# Side-chain swaps in a nanobody against translin

The target is translin from Candidatus Woesearchaeota, possibly a single domain of the protein.

Target sequence: MIDIKDFAEMKKKLEEFDEQRESLVSEVRNIVRLSKRIIYSVHRNDEKSSDESVAEIRKIVKATMQKVRKEPALLHSGLLKSAIQEYVEAVCFYEIIRNKRIPTHKELDVQPEHYLLGICDLTGELSRRSVNAAAGADYKTALEMKGIVSEIYDEMMQFDFANGELRKKFDSIKYEVKRLEEMALTISLDAGKLGFDGVSHGKGN

Starting nanobody, numbered sequentially along the chain: QVQLQESGGGLVQAGGSLRLSCAASGNINSNDLFGWYRQAPGKEREFVAAITDSGYTNYADSVKGRFTISRDNAKNTVYLQMNSLKPEDTAVYYCASISSGYWGQGTQVTVSS

Backbone model:
């Protein structure tokens, strides 16, 4: 009753899938490592390390996506999802600091859900940079980072997210926006922090 | 890159009202924080009011209940409604784009007794 050739074919397919999954684990580990290095390097203003790490991670993600595109189970796996979230967060953070832009999900070659999860985590990194900049009396950077977090939140409000991880991450952003707004209003109380003494200095004339 | 133009200043009697406007142009960040500041003769510049892009506001104690800051994001314009004016409110009033670090040339407000 059992078709032995059919079962042998299934065994071979499962073994090939297991090999592909083991290879993916190694690639995911590298993506996560480089993502953390990028975040760390950007916070330290280490342009050489961040540039090198971004170049390397883009190559690895491209190769990984080419391999998994043919296998839906790997493409939608929890391992890849986690790694791609960190990749999106790290590269977007890098691009904001270096180039004043956020790459699209198409430019990063990632799925919309993974991209948006990464963007939610990105607001945490921007908020930390904003607070740290204010603590170091870099009020221009603090206010700029706050503006970016607010813009992300406003644009994400256009979505109707189902209950789940993405909804939870999105909902938490409003508390960061409120915190950063309070920080910005506190900064504004001190005209000296705004450079009021140099109204004509290189700003508007 | 940002240009701010105040208007609406002038001479008014104590107890009167004025409405200041600040038109912002150039590379405006719609998420910007705007504020009003003032400087009276012989005094340092002081905070008057600020408003966030979401509409959250803060005021100096000396103007609470009398002054109202508002904004029209579609027009990139910030307003300061000044009611129950006192001679102590006499100053040059400056609009500021706080996030961008730009401010206007100022508009004179004079409150006579």

Every structure and binding effect described here is computed, not measured.

## 1. Tyr102 to Phe

The first variant swaps Tyr102 to Phe in CDR3, and predicted binding holds about steady. Tyrosine rests against the target's Lys203, while phenylalanine, lacking the hydroxyl, only grazes target Ser200 and His201. The binder's Trp103 gains a backbone hydrogen bond with Ser200, which may offset the loss. The starting sequence remains the working design.

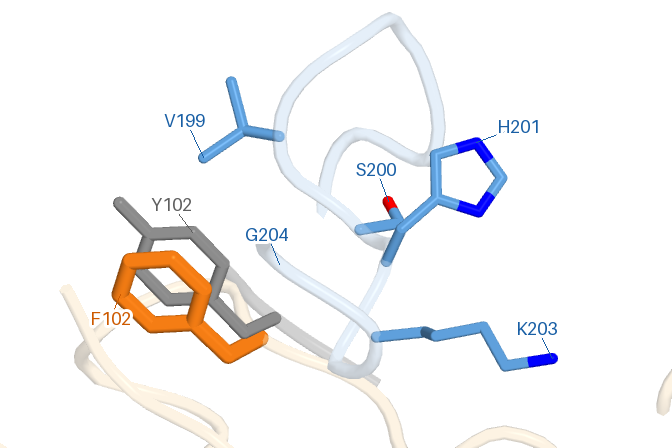
Tyr102 to Phe near target Ser200, His201 and Lys203, with the old side chain gray, the new one orange and target residues blue. In every panel, a dashed line is a polar contact in that particular model; the description keeps to bonds found in a majority of the models.

## 2. Ser54 to Leu, Gly101 to Glu, Tyr102 to His

Judged against the working design, swapping Ser54 to Leu, Gly101 to Glu and Tyr102 to His gives about the same predicted binding. In CDR2, leucine replaces serine's hydrogen bond to target Glu181 with packing, and the binder's Thr52 now bonds to Glu181 instead. In CDR3, Glu101 lies against target Phe196, where glycine had no steady contact, and His102 brushes Phe196 in place of Lys203. The pose also shifts. Gains and losses may cancel, and no swap is kept.

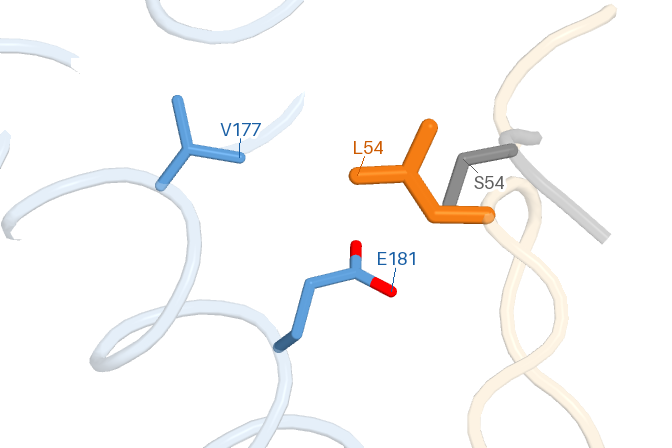
Ser54 to Leu beside target Val177 and Glu181.

## 3. Ala50 to Val

Upon swapping Ala50 to Val in CDR2, the complex is predicted to form less readily. Alanine just reaches the target's helical Leu185 and Ser188. The variant cannot be placed reliably, so its contacts are unknown, but the gap may be too tight for a branched side chain. Alanine stays.

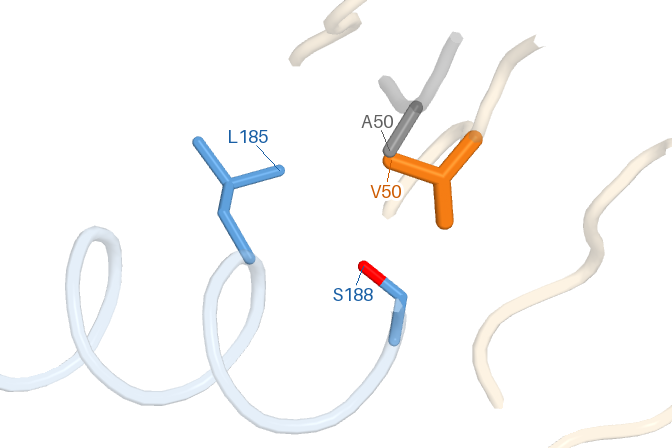
Ala50 to Val beside target Leu185 and Ser188.

## 4. Tyr102 to Ile

Next comes Tyr102 to Ile, and predicted binding worsens. Tyrosine lies against target Lys203, but isoleucine yields no trustworthy pose. Since phenylalanine and histidine were tolerated in other variants, branching next to the CDR3 backbone may be the trouble. The swap is dropped.

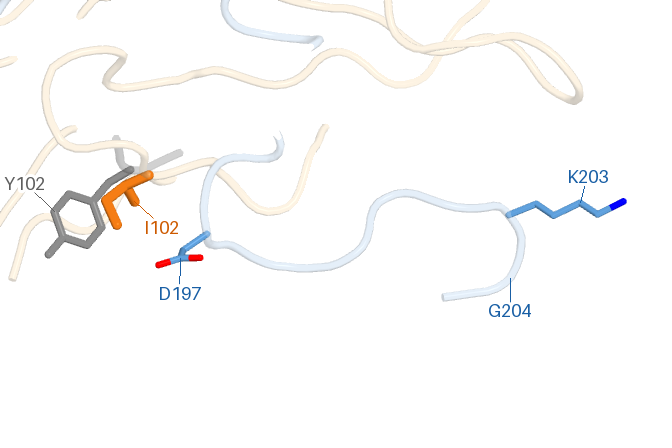
Tyr102 to Ile near target Asp197, Lys203 and Gly204.

## 5. Gly101 to Arg

Compared with the working design, Gly101 to Arg improves predicted binding. Glycine makes no lasting contact. Arginine hydrogen-bonds to the backbone of target Ala137 and packs against target Tyr139 and Phe196, while its own backbone bonds to that of target Asp197. Its length probably lets it lie along aromatic rings and still deliver a hydrogen-bond donor.

The pose shifts, bringing the binder's Leu33 onto target Leu143, Ile98 onto target Tyr139, and Thr52 into a hydrogen bond with target Glu181. This variant becomes the working design.

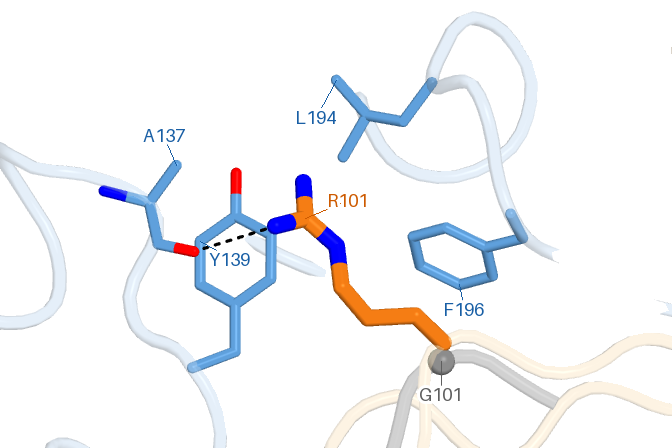
Gly101 to Arg near target Ala137, Tyr139 and Phe196, with the old binder laid onto the new pose.

## 6. Ser99 to Met

With Ser99 swapped to Met in CDR3, the modelled complex forms about as readily. Serine sits against target Lys140, and flexible methionine keeps that contact while extending to target Leu143. The binder's Asn29 also gains a hydrogen bond to target Glu144, and Leu33 reaches target Ile187. The added contacts bring no clear benefit, so serine stays.

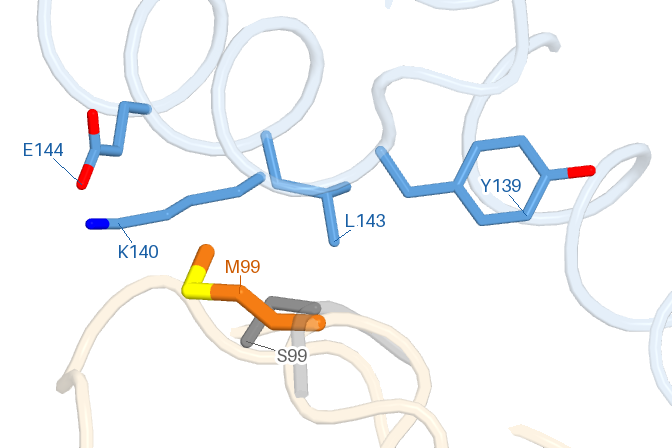
Ser99 to Met beside target Lys140 and Leu143.

## 7. Leu33 to Ala, Asn58 to Ser, Arg101 to Trp

This variant combines Leu33 to Ala, Asn58 to Ser and Arg101 to Trp, and predicted binding worsens sharply. In the working design, Leu33 of CDR1 sits on target Leu143, Ala184 and Ser188, Asn58 of CDR2 on target Leu185, and Arg101 links to the region around target Ala137. No dependable pose emerges for the variant. Lost packing or tryptophan's bulk could be responsible, but the swaps cannot be judged separately. All are discarded.

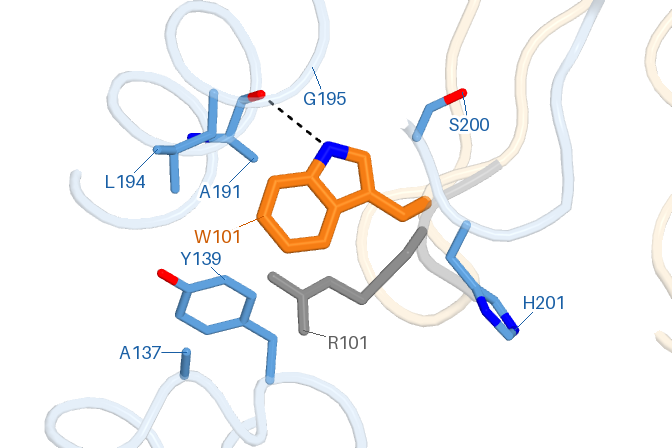
Arg101 to Trp near target Ala137, Tyr139 and Leu194.

## 8. Ser99 to Trp

Set against the working design, Ser99 to Trp greatly weakens predicted binding. Serine touches target Lys140, whereas the tryptophan variant finds no convincing placement. Methionine fitted here, so the site may admit a side chain that bends but not a broad, rigid ring. Serine is retained.

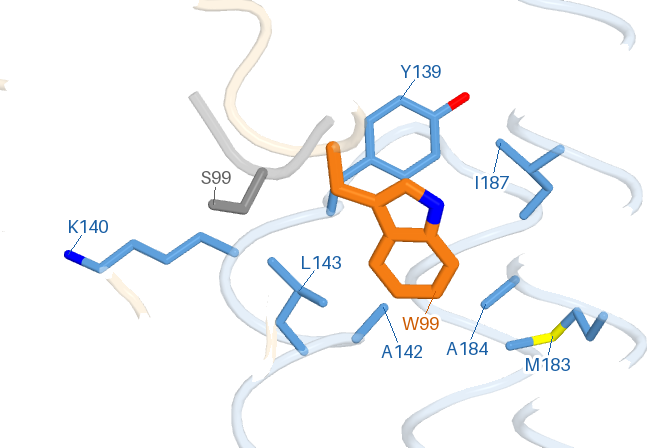
Ser99 to Trp near target Tyr139, Lys140 and Leu143.

## 9. Arg101 to Asn

After swapping Arg101 to Asn, the complex is expected to form less readily. Arginine's bonds to target Ala137 and Asp197 and its packing on target Tyr139 and Phe196 disappear, with no steady contact replacing them. The binder's Ile98 also leaves Phe196, though Leu33 gains target Ile187. Asparagine can donate hydrogen bonds but is probably too short to do so here. Arginine stays.

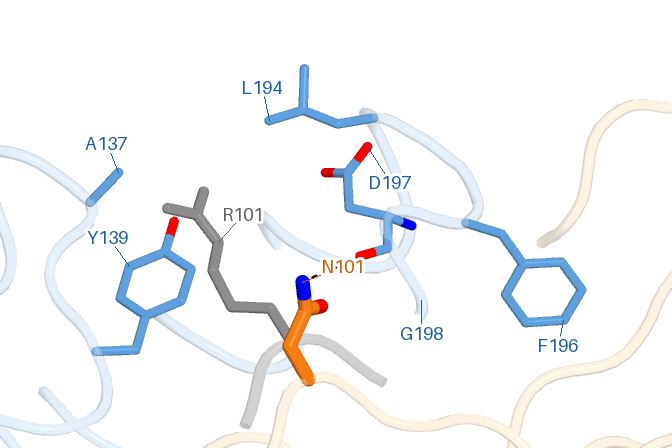
Arg101 to Asn near target Ala137, Tyr139, Phe196 and Asp197.

## 10. Ser97 to Thr

The swap here is Ser97 to Thr in CDR3, and predicted binding declines. Serine only skims target Phe196, and threonine has no stable contact, so the effect is probably indirect: the extra methyl may reshape the loop. The binder's Ile98, Ser99 and Phe47 lose their respective contacts with target Tyr139, Lys140 and Ser188. New packing on target Leu143, Leu185 and Ile187 apparently does not compensate, and the swap is dropped.

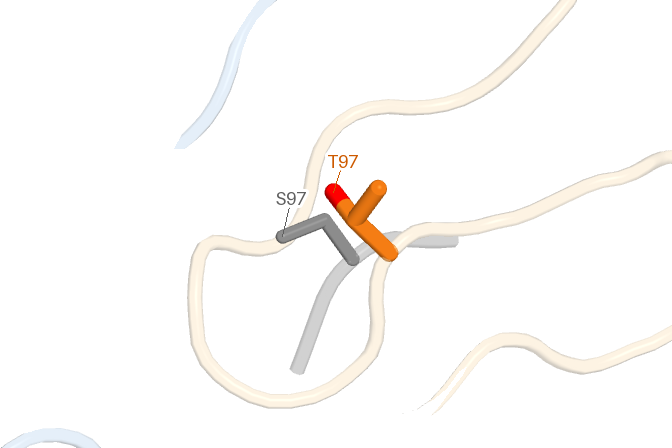
Ser97 to Thr, with no target residue close enough to be drawn.

## 11. Arg101 to Tyr

Relative to the working design, Arg101 to Tyr lowers predicted binding. Arginine's hydrogen bonds and aromatic packing give way to glancing contact with target Ala137, Tyr139 and Lys140. The binder's Ile98 and Ser99 slip from Tyr139 and Lys140 toward target Ser188 and Leu143. Size alone seems no substitute for arginine's flexible reach and charged tip, so arginine is kept.

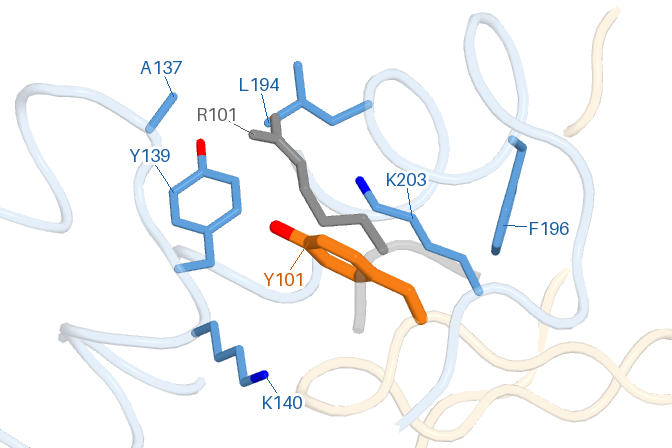
Arg101 to Tyr near target Ala137, Tyr139 and Lys140.

## 12. Asn31 to Tyr

Upon swapping Asn31 to Tyr in CDR1, the complex is predicted to form more readily. Asparagine reaches only target Glu144. Tyrosine extends along that helix over Glu144, Gly147 and Glu151, and hydrogen-bonds to Glu151. Glycine has no side chain, so it likely leaves a hollow that suits the flat ring, with an acid well placed to accept the hydroxyl's bond. Tyr31 joins the working design.

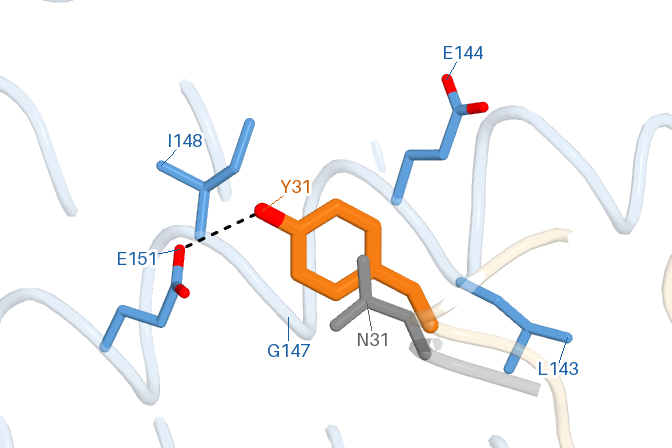
Asn31 to Tyr beside target Glu144, Gly147 and Glu151.

## 13. Leu33 to Pro

Now Leu33 is swapped to Pro, and predicted binding falls steeply. Leucine spans target Leu143, Ala184 and Ser188, but the proline variant has no reliable pose. Proline is shorter, restricts the backbone and lacks an amide hydrogen, so it could both empty this site and distort CDR1. Leucine stays.

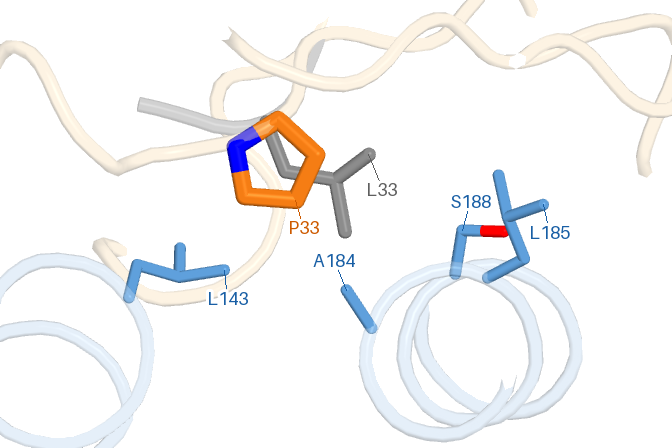
Leu33 to Pro near target Leu143, Ala184 and Ser188, with the variant laid onto the earlier design's pose.

## 14. Ser54 to Glu

Judged against the working design, Ser54 to Glu leaves predicted binding far weaker. Serine's hydrogen bond to target Glu181 is lost, and glutamate sits near the like-charged target Asp154. The pose shifts, and the binder's Thr52 stops packing on Glu181. Uncharged leucine was tolerated in variant 2, albeit with other swaps, which points to repulsion more than size. The swap is discarded.

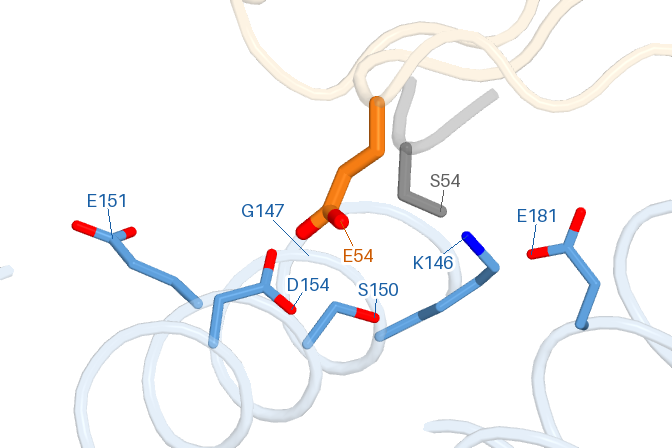
Ser54 to Glu near target Asp154 and Glu181.

## 15. Leu33 to Met

With Leu33 swapped to Met, the modelled complex forms about as readily. Methionine preserves leucine's contacts with target Leu143, Ala184 and Ser188 and adds target Leu185. A nonpolar side chain of about this size seems sufficient for this largely hydrophobic patch. With no clear gain, leucine remains.

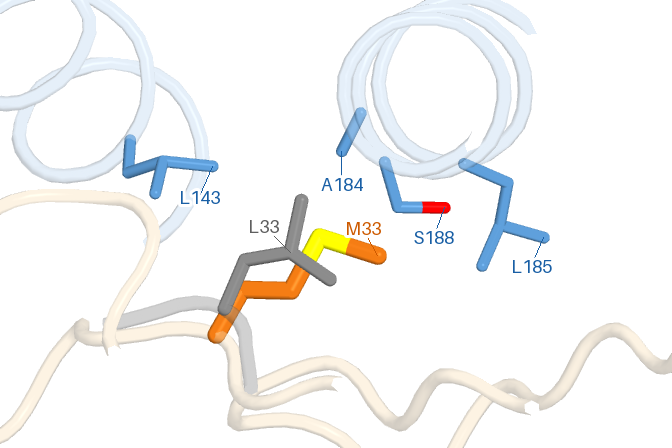
Leu33 to Met beside target Leu143, Ala184, Leu185 and Ser188.

## 16. Asn29 to Asp, Asn58 to Gly, Tyr102 to Ala

This variant brings together Asn29 to Asp, Asn58 to Gly and Tyr102 to Ala, and predicted binding improves. In CDR1, Asn29 only brushes target Lys140 and Glu144, whereas aspartate forms a salt bridge with Lys140. Gly58 gives up most of asparagine's contact with target Leu185, and Ala102 loses tyrosine's packing on target Asp197 and Gly198. The salt bridge is a plausible source of the gain, but no variant isolates it. All three swaps enter the working design.

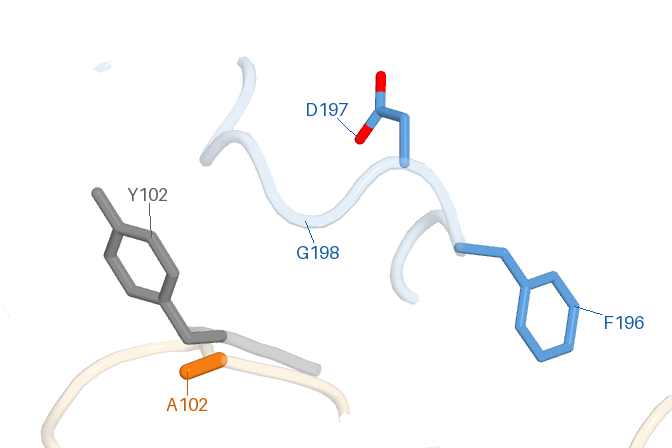
Tyr102 to Ala near target Phe196, Asp197 and Gly198.

## 17. Tyr31 to Asn, Asp53 to Glu, Arg101 to Tyr

Compared with the working design, swapping Tyr31 to Asn, Asp53 to Glu and Arg101 to Tyr reduces predicted binding. Asn31 keeps target Glu144 but loses Gly147 and Glu151. In CDR2, Glu53 behaves like aspartate, forming a salt bridge with target Lys146 while lying near the like-charged Glu181. Tyr101 trades the bond to target Ala137 for bonds to the backbone of target Tyr139 and Lys140, and packs on Tyr139 and Phe196. The binder's Ser99 leaves Lys140.

Variants 11 and 12 suggest that positions 101 and 31 account for the decline, while the effect of Glu53 alone is unknown. None of these swaps is kept.

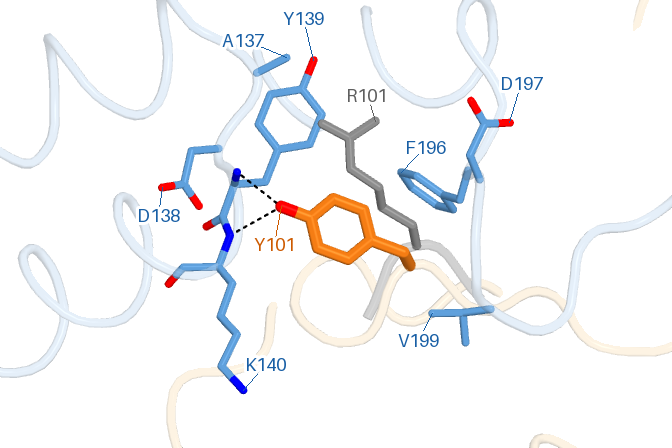
Arg101 to Tyr near target Ala137, Tyr139, Lys140 and Phe196.

## The final design

Variant 16 is the best overall, carrying Asn29 to Asp, Asn31 to Tyr, Asn58 to Gly, Gly101 to Arg and Tyr102 to Ala. Its predicted binding is far better than that of the start, and its interface is modelled with confidence.

Final sequence: QVQLQESGGGLVQAGGSLRLSCAASGNIDSYDLFGWYRQAPGKEREFVAAITDSGYTGYADSVKGRFTISRDNAKNTVYLQMNSLKPEDTAVYYCASISSRAWGQGTQVTVSS

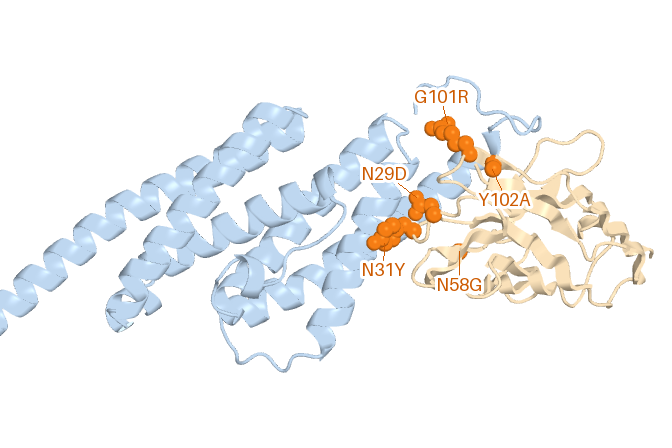
The final complex, with the target pale blue, the binder pale orange and side chains that differ from the start as orange spheres.

## What this target wants from a binder

The predictions favor arginine at binder position 101, reaching the backbone of target Ala137 and lying against Tyr139, and tyrosine at 31, covering target Gly147 and bonding to Glu151. Position 33 suits leucine or methionine against target Leu143, Ala184 and Ser188. Around these, Ile98 packs on target Tyr139 and Leu143, while framework Tyr37, Phe47 and Trp103 cover the target from Ser188 to Gly192.

The favored models pair acids at binder positions 29 and 53 with target Lys140 and Lys146, though neither pairing was tested alone. Small hydroxyl side chains at 52 and 54 bond to target Glu181. Positions 58 and 102 can be small, at least alongside Asp29.

The predictions disfavor an acid at binder position 54, proline at 33, tryptophan at 99, asparagine or tyrosine in place of Arg101, and the β-branched side chains tried at 50, 97 and 102. Extra contact alone is not enough: the clearest predicted gains come from side chains that combine packing with a well-placed hydrogen bond.